# OmpR nanobody: substitutions at the interface

The nanobody covers a patch of the transcriptional regulatory protein OmpR from *Anatilimnocola aggregata* where two helices and the loops beside them form a mixed surface, part greasy and part polar. OmpR proteins are response regulators of bacterial two-component signaling. Every structure and every binding effect described here was computed; none was measured.

Target (OmpR): MTLNVIRLLHVEDDRIQQAWIARQLATMHDYRFETARAASEDEAIRLFIAGSFELVILDFNLTQGNGVNCLSRIRQYDSLVPIIAVSGTATNEIAALLITAGADDYLAKQALDSRILSQSVRNVLTRAQAFQSRFAALRN

Starting nanobody: QVQLQESGGGLVQAGGSLRLSCAASGSIFGVYKMTWYRQAPGKQREWVATMGSGGIKHYASSVEGRFTLSRDNAKNTVYLQMNSLKPEDTAVYYCNLKYIVSSYWGQGTQVTVSS

Folding the sequences together gives this model.
Amino acid sequence: MTLNVIRLLHVEDDRIQQAWIARQLATMHDYRFETARAASEDEAIRLFIAGSFELVILDFNLTQGNGVNCLSRIRQYDSLVPIIAVSGTATNEIAALLITAGADDYLAKQALDSRILSQSVRNVLTRAQAFQSRFAALRN
Amino acid sequence: QVQLQESGGGLVQAGGSLRLSCAASGSIFGVYKMTWYRQAPGKQREWVATMGSGGIKHYASSVEGRFTLSRDNAKNTVYLQMNSLKPEDTAVYYCNLKYIVSSYWGQGTQVTVSS
């Protein structure tokens, strides 16, 4: 598999967190990320509708909008795009809610570091690529 | 590999109608997210309309009320019905299919609307 360019929709209204995520992703030398940033639920949906993305990283705690609703709205357009949800309010209930709403992974901000983020991104992309390759094999 | 083919473009007078087709073939089951864009000479490519995997539809404000998306699942084809065409709609129209981690483009179909 040779997926090198990842168009990322990063839904996050905190500029310090935006920069931190960008720095961590830059350390993943097997991918090149082209990031579109949205600071609100409505902005994220406008960008998602009009664009094409291989990955979404979505902050649950948006000051303008609702992270679960944002995730549910994205899923109305694309049931398969990998979505990683991130939250500073980490409870089992929130994690279950986000996974049930269609997130492929959930990361607690309190425990988030470069290794955890990189592993989550790699896992969701690899799983998506494997699923895509299985369709190609079935059509042969 | 997924292949996309646009068709249905042509020359039409202002106020007229055209129906564009975007047919998907190859190693794909169903239609995921399909999006129409257009590009006029010397301008950037512009979003026109999106059909989500579940059939949800959304349109750019410049075309809403005049353009309508529909889908034929048996043919893996999305249609863009363009009514009340204006000279400003003149462009090459492209469809894009987002399939899991890949994105596919057709080669485009020319739409020309004369005064």

Numbering is sequential along each chain. On the target, one helix ends at F48, I49 and A50 and runs into the loop G51 to E54. A second stretch runs from R75 through Y77 to P82, and a long helix presents L125, A128, Q129, Q132 and R139. In the starting model, the binder's CDR2 lay over I49 and Y77, while CDR3 reached from E54 across to the long helix. CDR1 was split between F48, I49 and G51 and the far end of that helix. The first reference was this starting nanobody.

## 1. I56Y/V101I

Predicted affinity for the I56Y/V101I variant went down sharply. In the reference, binder I56 in CDR2 packed against target Y77. V101 in CDR3 sat against A128 and Q129, and its backbone hydrogen-bonded to Q132. The model could not place the variant dependably, so its new contacts cannot be described. One possible reason is that tyrosine was too large for the space beside Y77. The reference was kept.

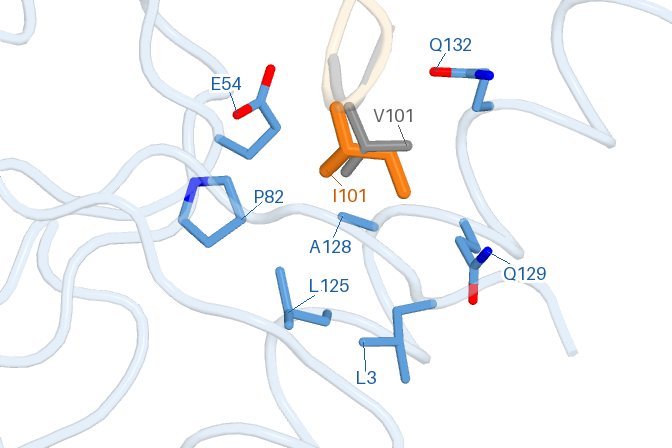
Close-up of V101I with target residues L3, E54, P82, L125, A128, Q129 and Q132; the old side chain is gray, the new one orange and the target blue. Here and below, any dashes link polar atoms that lie close in one sampled model; only those that persist from model to model count as bonds in the text.

## 2. T50I/N96L

The T50I/N96L variant was predicted to be a large loss for binding. Binder T50, in CDR2, used its side chain to hydrogen-bond to the backbone of target I49 and also packed on that residue. N96, in CDR3, only grazed S52. No trustworthy placement came out for the variant. Isoleucine cannot form the hydrogen bond that threonine made, which may have contributed, though N96L was not tested separately. The reference stayed in place.

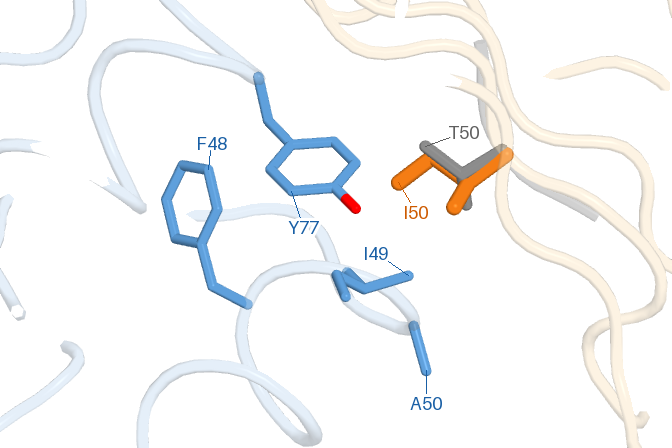
Close-up of T50I, laid onto the earlier design's pose, with target residues F48, I49, A50 and Y77.

## 3. S53I/I100L

As a variant of the reference, S53I/I100L was a much weaker predicted binder of the target. Binder S53, in CDR2, paired backbone to backbone with target Y77. I100, in CDR3, packed among L80, A128, F131 and Q132. The model was again unsure where the variant would sit. The bulk of isoleucine at position 53 may have crowded the close backbone pairing, but the pair of substitutions does not prove it. The reference did not change.

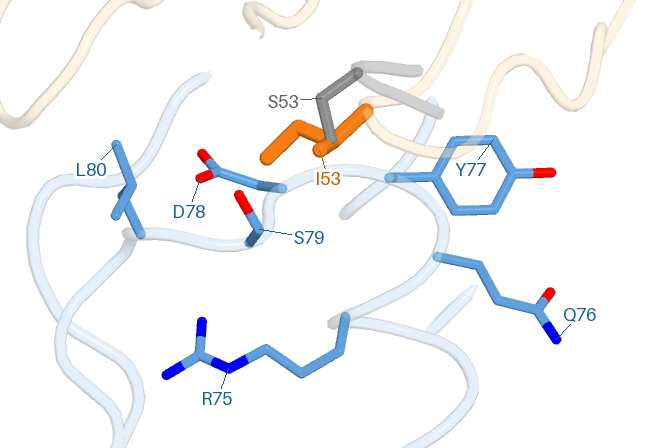
Close-up of S53I, laid onto the earlier design's pose, with target residues R75, Q76, Y77, D78, S79 and L80.

## 4. F29I/V101I

Swapped into the reference, the F29I/V101I change was predicted to boost binding. Binder F29, in CDR1, had packed on target F135; I29 kept that contact and added R139. At position 101, isoleucine held on to A128, Q129 and the backbone hydrogen bond to Q132, and also packed on L3 and P82. The longer nonpolar side chain probably helped by covering more surface, although F29I changed too. Because V101I was accepted here, I56Y became the likelier culprit in variant 1. This variant became the new reference.

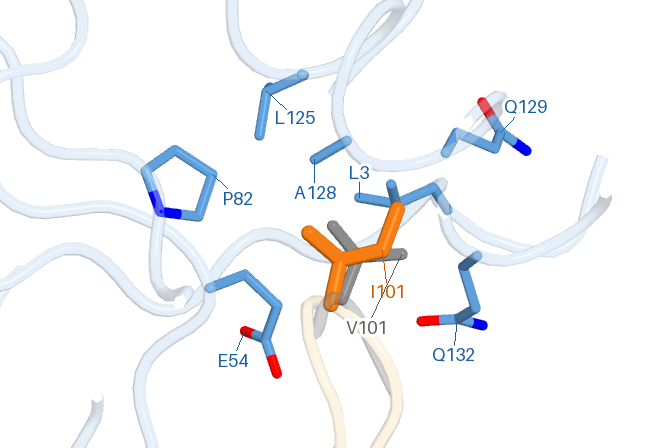
Close-up of V101I with target residues L3, E54, P82, L125, A128, Q129 and Q132.

## 5. Y99I/S103G

The takeaway for Y99I/S103G: predicted binding deteriorated. Binder Y99, in CDR3, had packed on target Q132, and I99 merely brushed it. S103, near the end of CDR3, had lightly touched R7, S52 and E54; G103 had no lasting contact. I29 in CDR1 also lost its packing on R139. The likely reason is this thinning of contact in several places at once, which cannot be pinned on either substitution. The reference was retained.

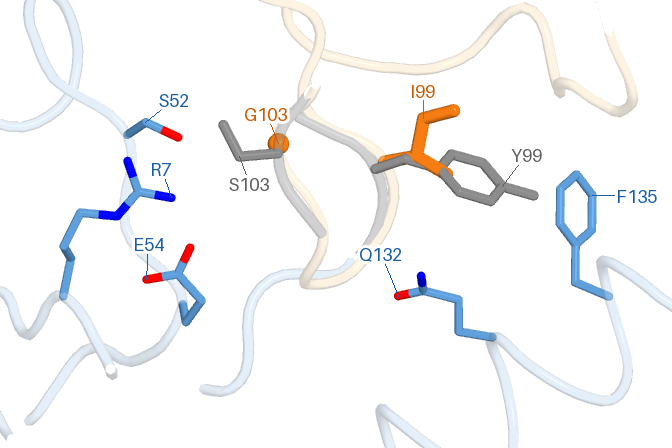
Close-up of Y99I and S103G with target residues R7, S52, E54, Q132 and F135.

## 6. I56V/I100L

Predicted affinity for the I56V/I100L variant stayed about the same. Binder V56 still packed on target Y77 but gave up Q76. L100 kept L80, F131 and Q132 but lost A128. Elsewhere, S27 packed on R139 and Y99 on L80. Both substitutions exchanged one nonpolar side chain for a similar one, which may be why little changed. The result also made S53I the stronger suspect in variant 3. The reference was not replaced.

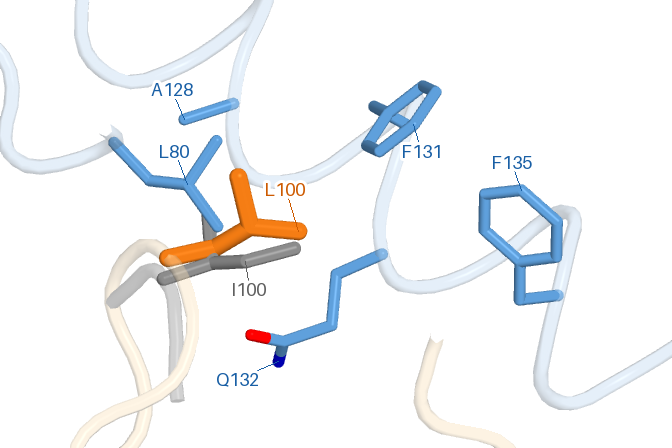
Close-up of I100L with target residues L80, A128, F131, Q132 and F135.

## 7. S27E/K33N

The S27E/K33N variant was predicted to be a large loss for binding. Both positions are in CDR1. Binder S27 packed on target A136 and hydrogen-bonded to N140. K33 packed on F48, and its side chain hydrogen-bonded to the backbone of F48 and G51. The variant's pose was too uncertain to read. Asparagine is shorter than lysine and may not have reached both backbone partners, but S27E could equally have done the damage. The reference stood.

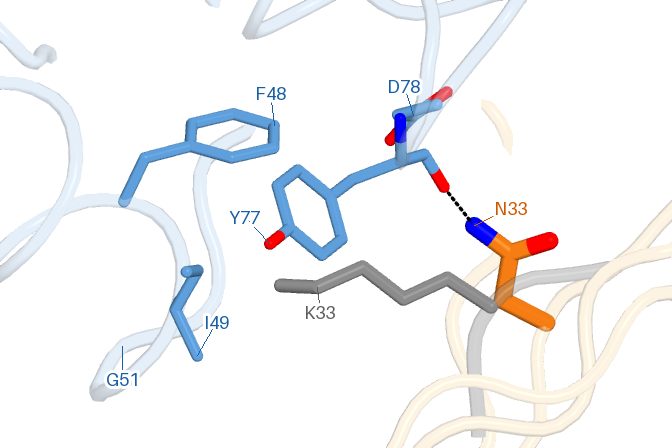
Close-up of K33N with target residues F48, I49, G51, Y77 and D78.

## 8. S53Y/I56N

As a variant of the reference, S53Y/I56N was a far weaker predicted binder of the target. Besides the backbone pairing with target Y77, the side chain of binder S53 hydrogen-bonded to the backbone of Y77 and S79. I56 packed on Q76 and Y77. The model offered no reliable arrangement for the replacements. A bulky ring at 53 and a polar amide at 56 both suited their surroundings poorly on paper, and the two effects cannot be separated. The reference remained.

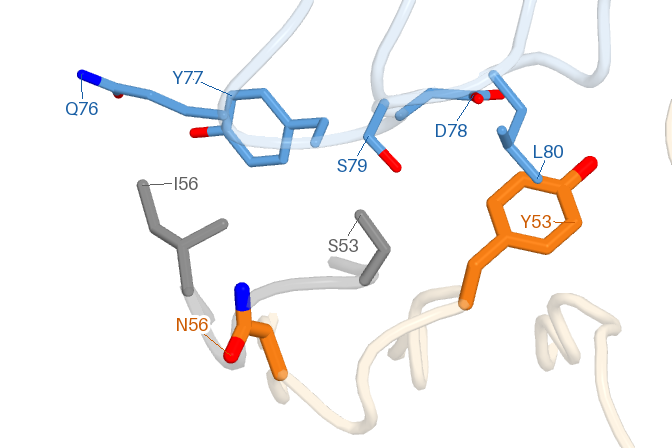
Close-up of S53Y and I56N with target residues Q76, Y77, D78, S79 and L80.

## 9. I28F/I100G

Swapped into the reference, the I28F/I100G change was predicted to improve binding. Binder I28, in CDR1, lost its backbone hydrogen bond to target R139, and F28 only skimmed that residue. G100 gave up the packing of I100 on the long helix for light touches on F53, D78, L80, V81 and Q132. I29 let go of F135 and R139, and K98 came close to the like-charged R7. In return, Y99 packed on L80 and I101 on E54. These contacts do not clearly explain the gain. The variant was carried forward as the reference.

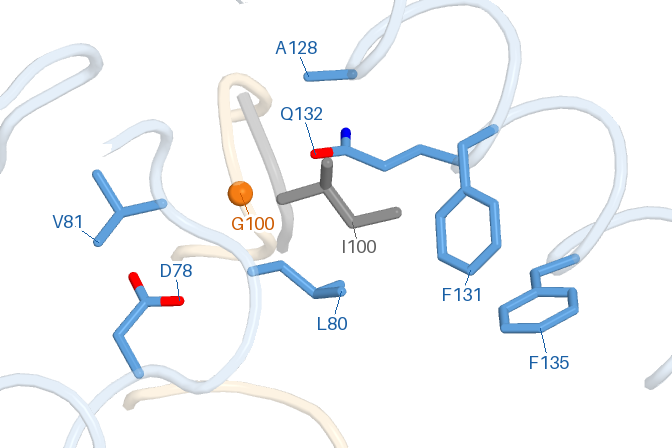
Close-up of I100G with target residues D78, L80, V81, A128, F131, Q132 and F135.

## 10. H58S/Y99M

The takeaway for H58S/Y99M: predicted binding improved. Binder S58, in CDR2, still packed on target I49 as H58 had, and gained a hydrogen bond to Y77. M99 dropped the packing of Y99 on L80 and Q132 but kept the backbone hydrogen bond to Q132. The new polar contact at Y77 may account for the gain, though Y99M was not tested alone. This variant became the reference.

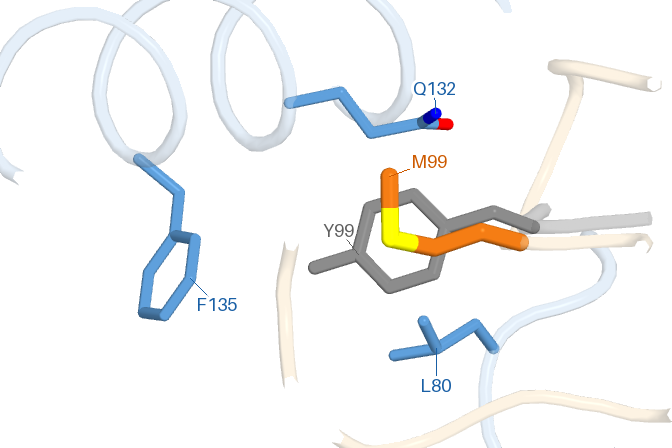
Close-up of Y99M with target residues L80, Q132 and F135.

## 11. S53T/I56V

Predicted affinity for the S53T/I56V variant stayed about the same. Binder T53 preserved the backbone pairing with target Y77 and the side-chain hydrogen bond to the backbone of S79, and added one to the backbone of Y77. V56 packed on Q76 and Y77 just as I56 had. Threonine keeps serine's hydroxyl and valine stays nonpolar, which probably explains the small effect. The reference was unchanged.

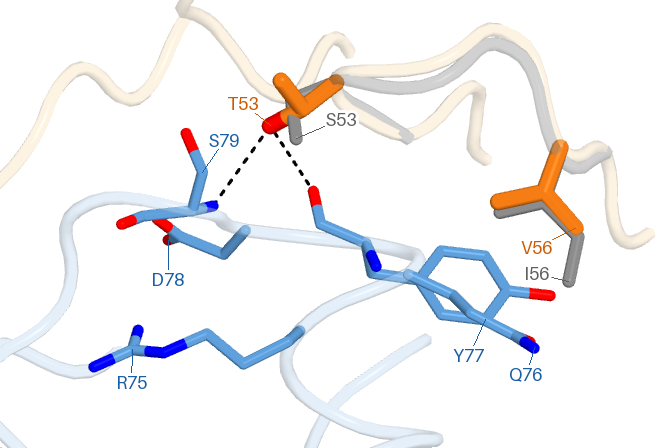
Close-up of S53T and I56V with target residues R75, Q76, Y77, D78 and S79.

## 12. S58I/G100K

The S58I/G100K variant was predicted to be a large loss for binding. Binder S58 had packed on target I49 and hydrogen-bonded to Y77, while G100 had lightly touched F53, L80, V81 and Q132. The model gave no firm position for either new side chain. Isoleucine cannot replace the hydrogen bond to Y77, and lysine brought bulk and charge beside L80 and V81; either could have been at fault. The reference was kept.

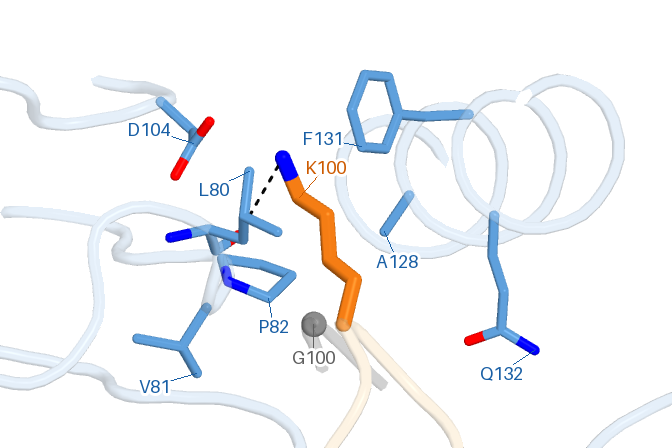
Close-up of G100K with target residues L80, V81, P82, D104, A128, F131 and Q132.

## 13. G52I/I101V

As a variant of the reference, G52I/I101V was a much weaker predicted binder of the target. Binder G52, in CDR2, passed close to target Q76 and Y77 with little contact. I101 packed on E54, P82, A128 and Q129, with its backbone hydrogen-bonded to Q132. The variant's placement could not be trusted. Valine had already served at 101 in the starting design, so the added bulk at 52 is the likelier problem. The reference held its place.

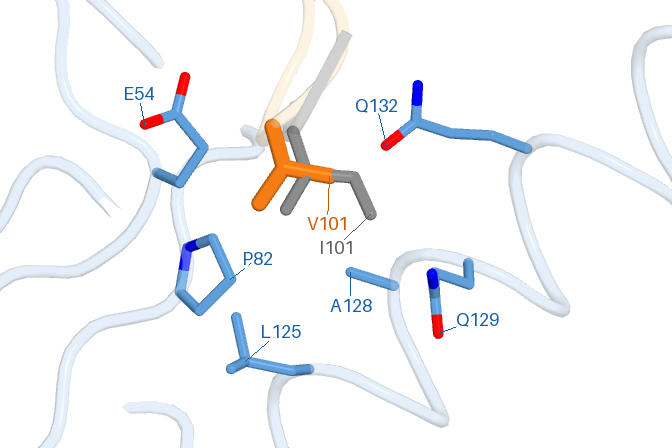
Close-up of I101V, laid onto the earlier design's pose, with target residues E54, P82, L125, A128, Q129 and Q132.

## 14. I29V/S102T

Swapped into the reference, the I29V/S102T change was not predicted to alter binding appreciably. Binder position 29 had no lasting target contact before or after. S102, in CDR3, had hydrogen-bonded to target Q132; T102 lost that bond and only brushed M1 and Q132. The bond therefore seemed to contribute little in the model. The reference was left as it was.

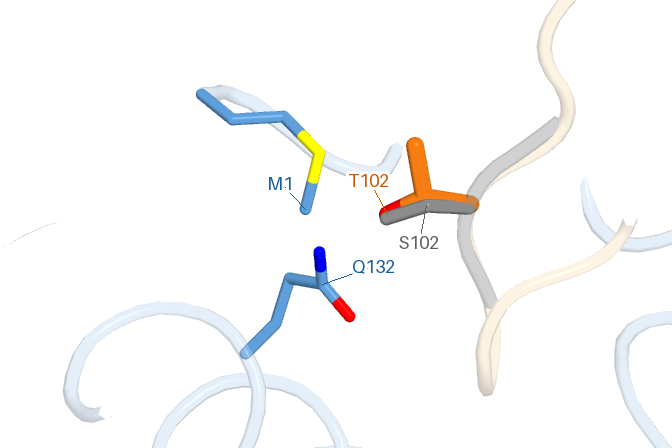
Close-up of S102T with target residues M1 and Q132.

## 15. K98R/S102V

The takeaway for K98R/S102V: predicted binding held roughly steady. Binder R98 kept the salt bridge to target E54, the packing on S52 and F53, and the side-chain hydrogen bond to the backbone of F53. It added a hydrogen bond to S52 and stayed near R7. V102 exchanged the hydrogen bond to Q132 for packing on M1 and Q132, and N96 gained a hydrogen bond to S52. Arginine retains lysine's positive charge, which fits the small effect. The reference was not replaced.

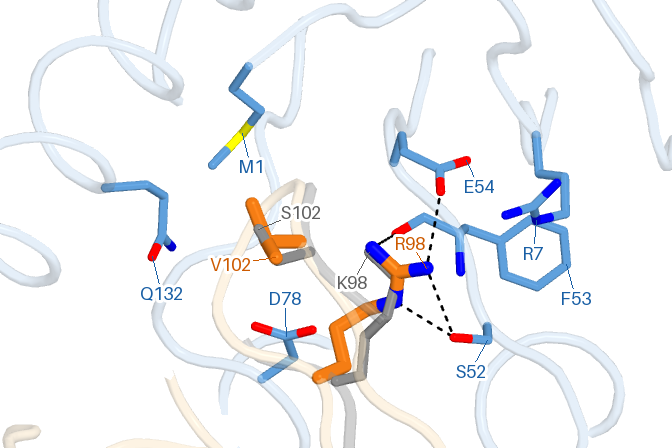
Close-up of K98R and S102V with target residues M1, R7, S52, F53, E54, D78 and Q132.

## The best design

The overall best was the H58S/Y99M variant, which also carried F29I/V101I and I28F/I100G. It was predicted to bind far better than the starting nanobody, and its modelled interface was confident.

Final nanobody: QVQLQESGGGLVQAGGSLRLSCAASGSFIGVYKMTWYRQAPGKQREWVATMGSGGIKSYASSVEGRFTLSRDNAKNTVYLQMNSLKPEDTAVYYCNLKMGISSYWGQGTQVTVSS

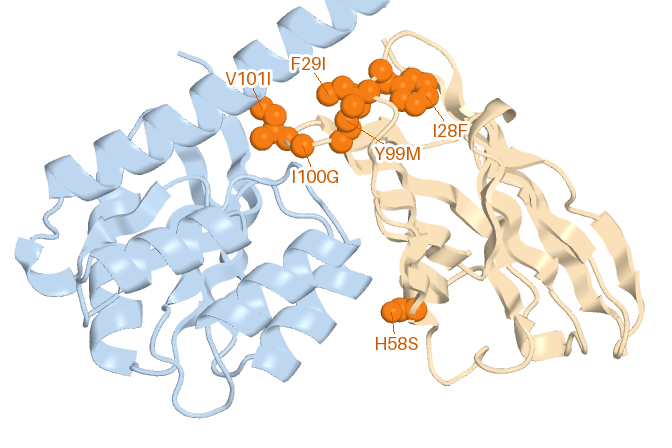
The whole final complex, with the target pale blue, the binder pale orange and the side chains that differ from the start as orange spheres.

## What this target wants from a binder

The predictions favor a CDR2 that fits closely over I49 and Y77. Position 53 wants a small hydroxyl side chain: serine and threonine were accepted, while both variants with a bulky residue there failed. Position 56 wants a modest nonpolar side chain, isoleucine or valine; the variants with tyrosine and asparagine failed. Serine suits 58, where it can reach Y77. Threonine at 50 and glycine at 52 are best left alone, although each was changed only once and in company.

In CDR3, position 98 wants a positive charge to meet E54, and lysine or arginine will do. Position 101 wants a branched nonpolar side chain against P82 and A128, with isoleucine probably better than valine. Glycine at 100 and methionine at 99 came with gains, but always beside another substitution. Lysine at 100 is a risk. Position 102 is forgiving.

In CDR1, lysine at 33 appears worth keeping for its hold on the backbone of F48 and G51, and position 29 matters little once the final arrangement is in place. Above all, the predictions advise against adding bulk where CDR2 runs close to Y77, and against giving up a hydrogen bond there for a greasy side chain.